# Shaping an antibody interface against Elongin-B

The target, Elongin-B: MTQSYQDVFLMIRRHKTTIFTDAKESSTVFELKRIVEGILKRPPDEQRLYKDKQLLDEDGKTLGECGFTSQTARPQAPATVVLDLYS

The starting antibody Fv: VH: EVQLQQSGGELAKPGASVKMSCKSSGYTFTYYRMHWAKQAAGAGLEWIGYINPRNGAAAYNAAFKGKATLAADKSSSTAYMAAAALTSEDSAVYYCARLSMSRMKYWGQGTTLTVSS VL: DVLMTQAPLTLPVSLGDQASISCRSSQAVLDIFGISFLEWYLQKPGQSPALLIYKASNRASGVPDRFSGSGSGTDFTLKISRVEAEDLGVYYCFQNFNEIFTFGGGTKLEIK

The two are predicted to dock like this:
């Protein structure tokens, strides 16, 4: 049986910065924060991530549980994640 | 089911040290900070600080710097709080808790520390 | 650190009364979308604290609708429309906006 984790394509935005990345629907919010850490060198504890102006406040929740789906977060039309960082 | 199980009560003499534990189950220990709070008899809750079990980073309320030391052991999913140079002012119930920005909150049952003269 | 100041420290009531507890923060606890990261807890005697309200005004699961939270930024209020015996205990406001979290000093709700 071929296991297919559905990919979600994300546009992570903060100020003038835009990061395009992909993840799995099964990835957690914490794992997305780790991707951001790898790019921006800011640890997950300094990050707030938002979908539709709603804080993603459960690090263990999957992106799919947060409402990111492969149908709505596509390569040509990625879903937006807003990033805020503690100063 | 998420559970935070704290170690049993402690009786200590002034000047001694104590180390209490908070064993977690039902979630991925390294994904969440573990917070600690103090509640002396007849007093309110005071936030002590947190430990990040993934990397050992900690932050403290200024009032507890030099008094409390937080640690975590990933292999046993256990957080620890140590306190040194105990005085009667350290007598309190101490809680561990998962209190991050998540609305899902979990509290340990508390560990009572009594420092007697 | 963000100081959280509650008033009153002790609130004597009769059952059925309305109760109101205030909480003020020394700094705004607002995110970039204007969401206030202010929580209310009730601690009943001999128990760990229990979450009542999160994000200033949202009731936690299982919390009766006689509890309401209001306010934004620095000035917050918890109201109980009709106090019942099960509501007695100590109420804390709590900010979880900054890296360093802080509790208010507590308000003991008790029978006159």
């Amino acid at each position: 049986m071929t296991q297919s984790y559905q990919d979600v394509f994300l546009m992570i935005r903060r100020h003038k910065t835009t990061i395009f990345t992909d993840a799995k629907e099964s990835s957690t919010v914490f794992e997305l924060k780790r991707i951001v850490e790898g790019i921006l060198k800011r640890p997950p504890d300094e990050q707030r991530l938002y979908k539709d102006k709603q804080l993603l406040d459960e690090d263990g929740k999957t992106l799919g549980e947060c409402g990111f789906t492969s149908q709505t977060a596509r390569p040509q039309a990625p879903a937006t994640v807003v990033l805020d960082l503690y100063s | 089911e998420v559970q935070l199980q704290q170690s049993g009560g402690e009786l200590a003499k002034p000047g001694a040290s104590v180390k209490m534990s908070c064993k977690s189950s039902g979630y991925t220990f390294t994904y969440y900070r573990m917070h600690w709070a103090k509640q002396a008899a007849g007093a309110g809750l005071e936030w002590i600080g947190y430990i990040n079990p993934r990397n050992g980073a900690a932050a403290y309320n200024a009032a507890f710097k030099g008094k409390a030391t937080l640690a975590a052991d990933k292999s046993s999913s256990t957080a620890y709080m140590a306190a040194a140079a105990l005085t009667s002012e350290d007598s309190a119930v101490y809680y561990c808790a998962r209190l991050s920005m998540s609305r899902m909150k979990y509290w340990g049952q508390g560990t009572t520390l009594t420092v007697s003269s | 650190d963000v100081l959280m100041t509650q008033a009153p420290l002790t609130l004597p009531v009769s059952l059925g009364d309305q109760a109101s507890i205030s909480c003020r923060s020394s700094q705004a606890v607002l995110d970039i979308f204007g969401i206030s990261f202010l929580e209310w807890y009730l601690q009943k005697p001999g128990q760990s604290p229990a979450l009542l309200i999160y994000k200033a005004s949202n009731r936690a699961s299982g919390v009766p609708d006689r509890f309401s939270g209001s306010g934004s930024g620095t000035d917050f209020t918890l109201k109980i429309s009709r106090v019942e015996a099960e509501d007695l205990g100590v109420y804390y406001c709590f900010q979880n906006f900054n890296e360093i979290f802080t509790f208010g000093g507590g308000t003991k709700l008790e029978i006159k």

Antibody residues are marked HC (heavy chain) or LC (light chain) and numbered sequentially along each chain. Every structure and binding effect here is a computer prediction, not a measurement.

The site on Elongin-B has a helical side (F30, K33, R34, E37, D45, E46), a strand surface (R48, Y50, V82, D84) with Y86 nearby, and a loop carrying L55 and the acidic run D57, E58, D59. Each mutant is made from the baseline, the best design so far, and compared with it.

## CDR-H3 and CDR-L1

The first mutant combines HC Y31V, M101F and S102Y. Beforehand, HC Y31 rests on target F30, HC M101 lies against target R48 and Y86, and HC S102 grazes target D57. Computed binding is about the same, so the baseline stays. HC V31 still meets target F30, HC F101 covers target R48, L55 and D57, and HC Y102 hydrogen-bonds to target K33. Gains and losses may cancel.

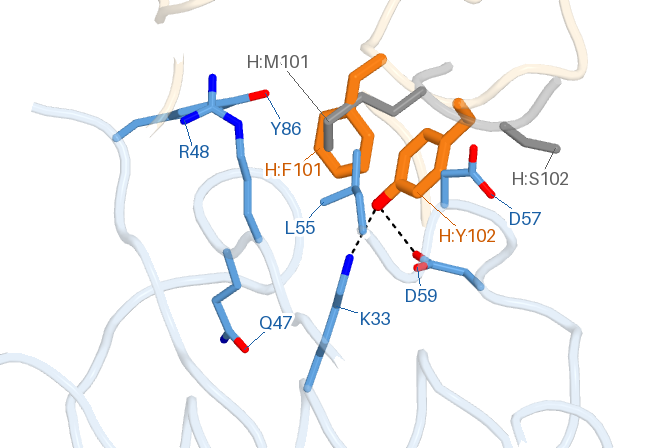
HC M101F and S102Y near target K33, R48, D57 and Y86, with old side chains gray, new ones orange and target residues blue. Each close-up shows one of several predicted models, with close polar atoms joined by dashes; the text counts only contacts that most of the models share.

LC I32R replaces an isoleucine lying against target D84. The modelled interaction gets stronger, and this becomes the baseline. The arginine only brushes target V82, and HC R33 loses its packing against target D45, so contacts do not explain the gain. Longer-range attraction to the acidic D84 is one possibility.

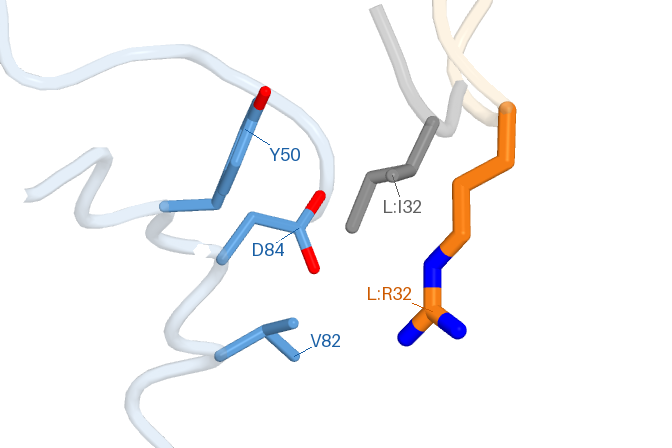
LC I32R beside target Y50, V82 and D84.

## Around target D45 and Y50

HC R33T, LC D31M and LC F33Y come together. HC R33 forms a salt bridge with target D45, LC D31 hydrogen-bonds to target Y50, and LC F33 sits against target Y50, K53 and V82. This mutant is expected to be a far weaker binder. No reliable bound structure emerges, plausibly because two polar anchors disappear at once.

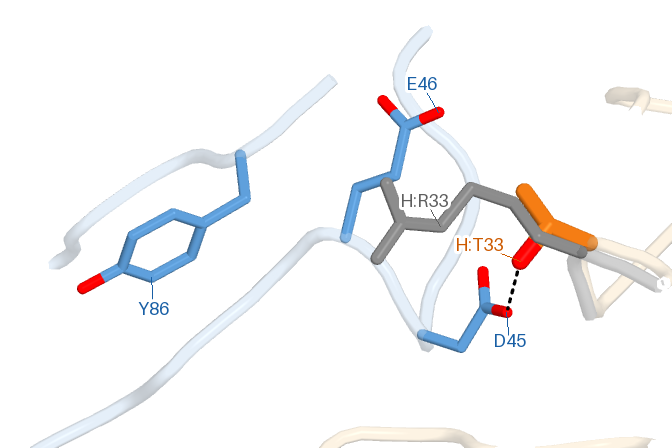
HC R33T with target D45, E46 and Y86.

HC Y31S shrinks a tyrosine that touches target F30 and hydrogen-bonds to target R34. The mutant is level by the score and is not kept. Serine preserves both interactions and also meets target P44, suggesting that the ring is dispensable.

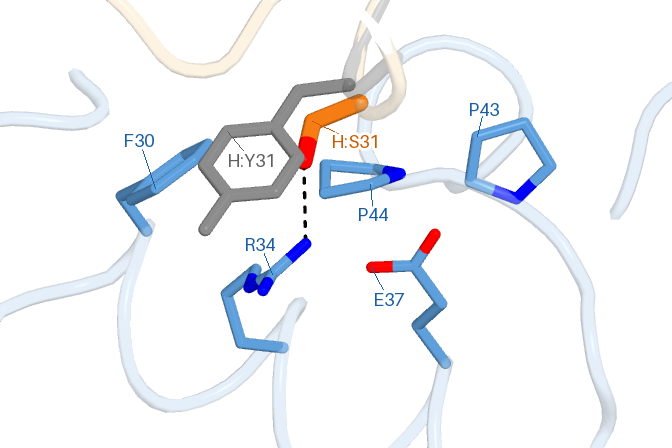
HC Y31S near target F30, R34 and P44.

Next are HC R33S, HC R54L and LC F101I. The arginines pair with target D45 and E37 respectively, and the phenylalanine contacts target Y86. Computed binding goes down. HC S33 still hydrogen-bonds to target D45, but both salt bridges vanish and LC I101 makes no lasting contact. A neutral hydrogen bond may be a poor substitute for a charge pair, though any of the mutations could contribute.

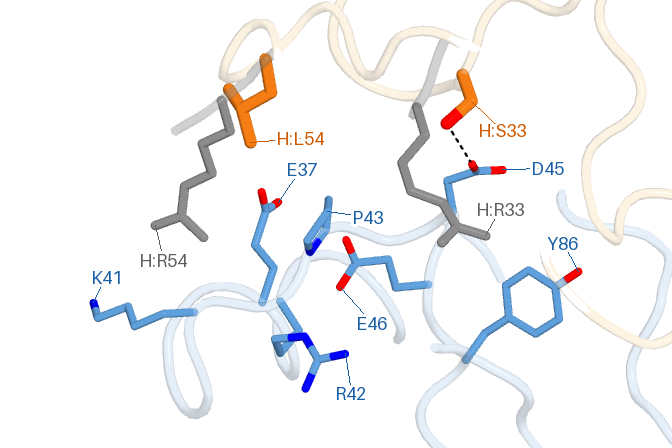
HC R33S and R54L with target E37, P43 and D45.

LC F33Y, now alone, adds a hydroxyl to the ring lying on target Y50, K53 and V82. The modelled interaction is essentially unchanged, and the baseline stands. Tyrosine retains the first two contacts. Its tolerance points toward HC R33T or LC D31M as the trouble in the earlier triple mutant.

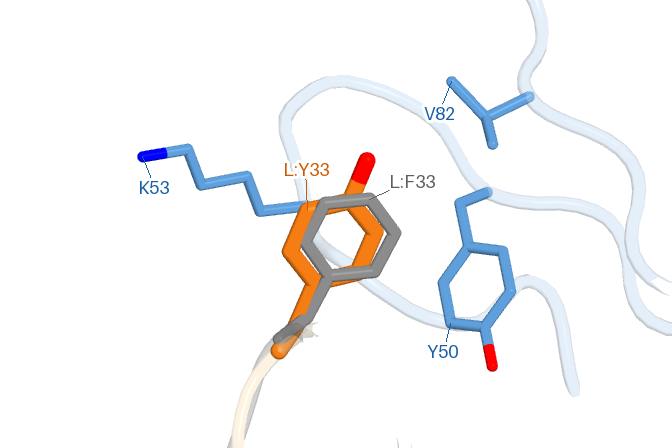
LC F33Y against target Y50, K53 and V82.

## The acidic loop and target Y86

HC Y31M and R103G alter the tyrosine on target F30 and R34 and an arginine salt-bridged to target E58. The mutant is far inferior by the score, and its position on the target is uncertain. Since HC position 31 tolerates serine, losing the charge pair with the acidic loop is the likelier cause.

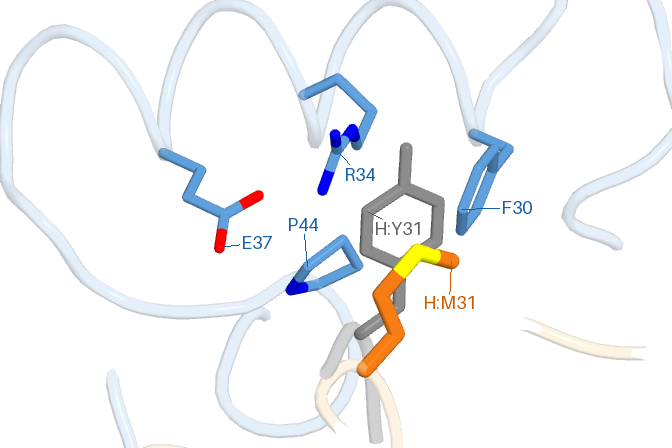
HC Y31M near target F30, R34 and E37.

LC R32T, Y54F and E99G change residues that, respectively, skim target V82, skim target D57 and rest against target S87. The modelled interaction gets weaker. LC T32 has no stable contact, the framework residue LC F54 still skims target D57, and LC G99 just reaches target Y86, to which LC N96 loses a backbone hydrogen bond. Giving up the favorable arginine may be part of the cost.

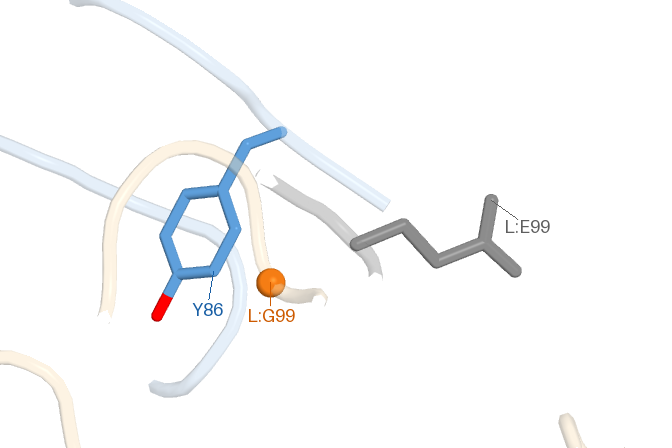
LC E99G near target Y86, with the old binder overlaid on the new pose.

HC L99F, M101S and S102H remodel CDR-H3. The leucine has no stable partner, the methionine lies on target R48 and Y86, and the serine grazes target D57 and D59. Computed binding goes up, and all three mutations enter the baseline. HC H102 hydrogen-bonds to target K33 and Y86 while nestling against R48, L55 and D57. HC S101 bonds to the backbone of target D59, and HC F99 brushes target D45 and Y86. A compact polar ring probably suits this mix of charged and nonpolar groups, although histidine's share is not isolated.

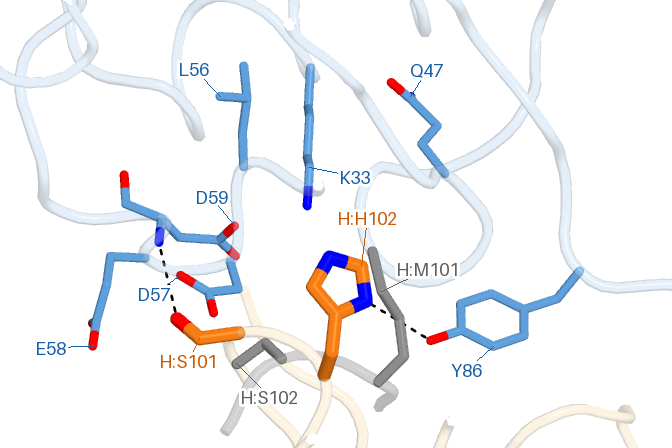
HC S102H and M101S among target K33, D57, D59 and Y86.

HC S101G and LC D31E change residues hydrogen-bonded to the target's D59 backbone and Y50, respectively. Computed binding goes down sharply. The glycine finds backbone hydrogen bonds to target R48 and Y86, but the glutamate holds no contact, and HC H102 loses its bond to target K33. Glutamate keeps aspartate's charge, so reach may matter here, while glycine may also loosen CDR-H3.

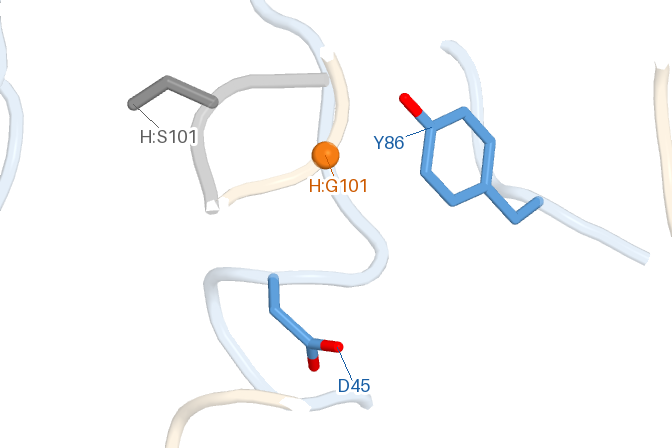
HC S101G near target D45 and Y86, with the old binder overlaid on the new pose.

Consider HC Y31S, HC F99D and LC K55L. The tyrosine lies on target F30 and R34, the phenylalanine brushes target D45 and Y86, and the lysine pairs with target D57. The result is expected to be a much weaker binder, with no dependable model of the complex. HC Y31S was neutral earlier, so suspicion falls on placing an acid near target D45 or removing the lysine's salt bridge.

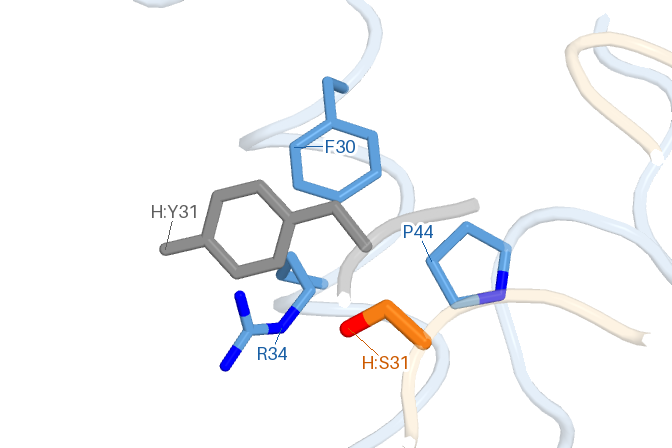
HC Y31S beside target F30, R34 and P44.

## The helical side and the strand surface

HC R33Y and LC D31N neutralize the partners of target D45 and Y50. The modelled interaction gets much weaker. Yet the tyrosine contacts target P43, D45 and E46, and the asparagine still hydrogen-bonds to target Y50. These contacts apparently cannot make up for the lost salt bridge and for the bonds HC H102 loses to target K33 and Y86.

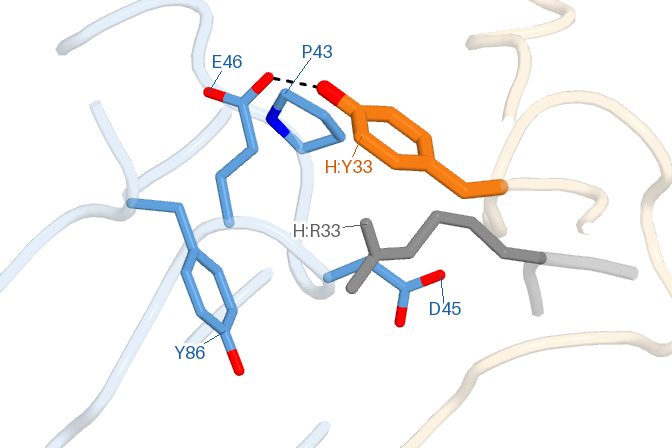
HC R33Y with target P43, D45 and E46.

HC N52Q lengthens a residue that just reaches target P43, while LC F37M replaces a ring spanning target R48 and L55. The pair is inferior by the score. Glutamine sits more fully against target P43, but methionine keeps only target L55. A flat aromatic face may suit the target's arginine better than a flexible chain does.

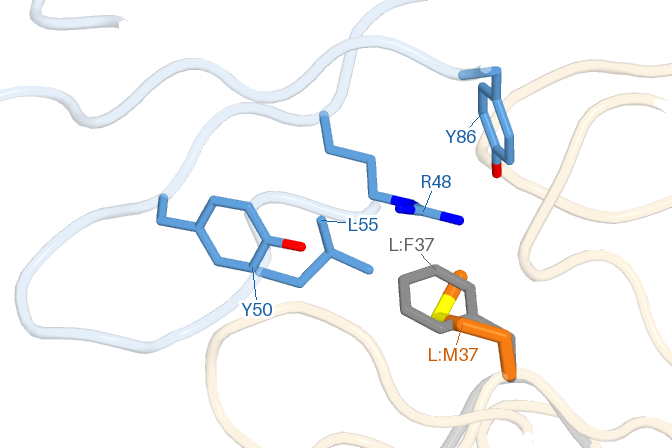
LC F37M near target R48, Y50 and L55.

HC R54Y, HC R103Y and LC F33W replace the salt-bridge partners of target E37 and E58 and enlarge the ring on target Y50, K53 and V82. Computed binding drops steeply, and no trustworthy pose is found. Lost charge pairs, crowding by tryptophan, or both could be responsible.

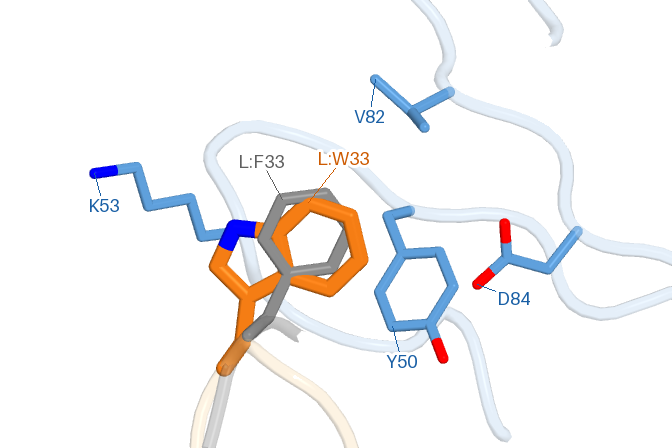
LC F33W with target Y50, K53 and V82.

HC Y31D and N52R put charges in place of the tyrosine on target F30 and R34 and the asparagine grazing target P43. This mutant is expected to be a stronger binder and becomes the baseline. HC D31 stays on target F30 and forms a salt bridge with R34, while HC R52 bridges to target D45 and E46. Together, these matched charges seem to outweigh the loss of HC R54's bridge to target E37 and of HC R33's backbone-mediated bonds with target D45.

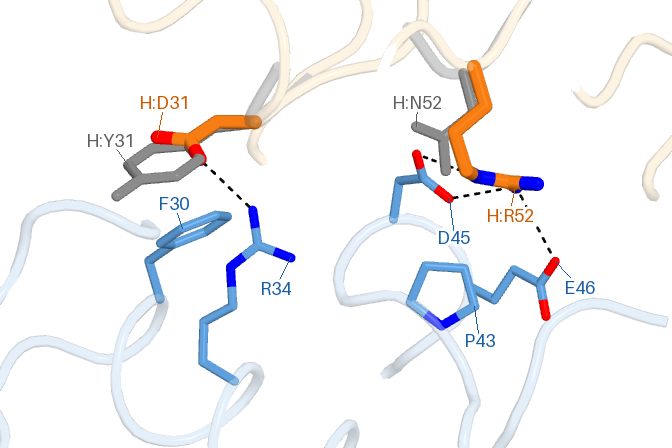
HC N52R and Y31D with target F30, R34, D45 and E46.

## In and around the CDR3 loops

HC D31G, HC S101P and LC F33W affect, in turn, the salt bridge to target R34, the hydrogen bond to target D59, and the packing on target Y50, K53 and V82. By the score, the mutant is greatly inferior. It cannot be placed reliably on the target. Two polar side chains are gone, proline may distort CDR-H3, and tryptophan is again suspect, though untested alone.

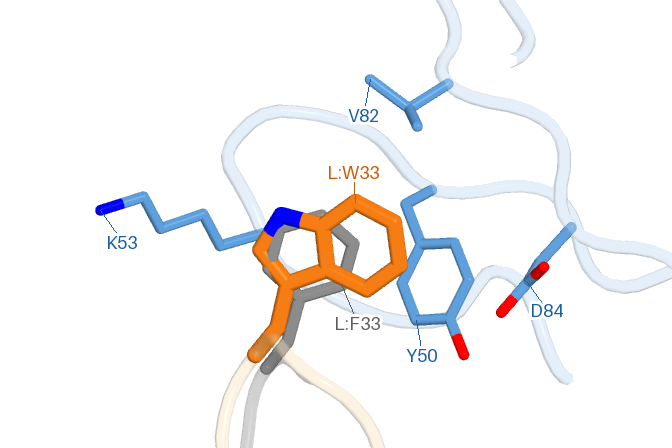
LC F33W beside target Y50, K53, V82 and D84.

HC S100G, LC A60L and LC I100P change residues with no lasting target contact. The mutant is superior by the score, and the mutations are kept. None of the new residues makes a stable contact either, though LC F97 now rests on target Y86. Direct contacts leave the gain unexplained, but glycine and proline might favor better-fitting loop shapes.

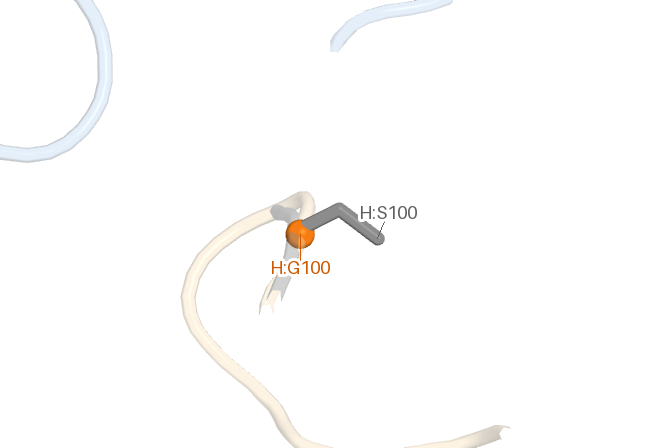
HC S100G, with no target residue near enough to draw.

## The interface as a whole

The best design carries HC Y31D, N52R, L99F, S100G, M101S and S102H with LC I32R, A60L and I100P. It is expected to be a far stronger binder than the starting Fv, and its interface is modelled with confidence.

Its sequence: VH: EVQLQQSGGELAKPGASVKMSCKSSGYTFTDYRMHWAKQAAGAGLEWIGYIRPRNGAAAYNAAFKGKATLAADKSSSTAYMAAAALTSEDSAVYYCARFGSHRMKYWGQGTTLTVSS VL: DVLMTQAPLTLPVSLGDQASISCRSSQAVLDRFGISFLEWYLQKPGQSPALLIYKASNRLSGVPDRFSGSGSGTDFTLKISRVEAEDLGVYYCFQNFNEPFTFGGGTKLEIK

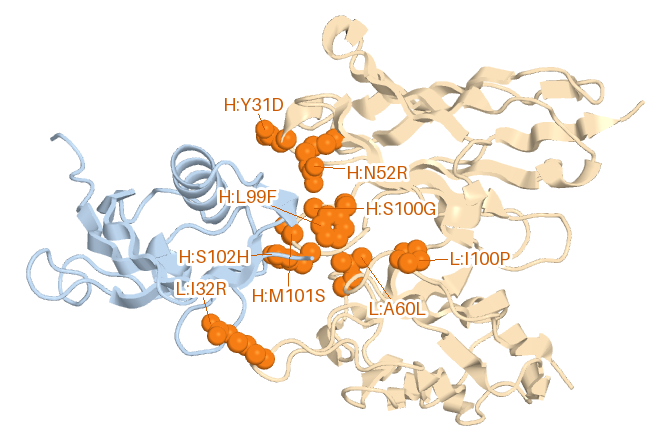
The final complex, with Elongin-B pale blue, the antibody pale orange and side chains that differ from the start as orange spheres.

The predictions favor positive side chains facing the target's acids: HC R33 and R52 at the D45 and E46 patch, HC R103 at E58, LC K55 at D57, and LC R32, which in the final model pairs with D84. HC position 31 is more permissive, and an aspartate there complements target R34.

In CDR-H3, they favor a small hydrogen-bond donor, HC S101, at the backbone of target D59, beside a polar ring, HC H102, that reaches target K33 and Y86. Across the strands, the aromatic LC F33, F37 and F97 cover target Y50, L55, R48 and Y86, while the short acid LC D31 bonds to target Y50.

The changes to avoid are mostly inferred from combined mutations: removing the charge at HC R33, HC R103 or LC K55, replacing LC D31, LC F37 or HC S101, placing an acid at HC position 99, and enlarging LC F33 to tryptophan. On this target, extra packing alone is no guarantee of better computed binding.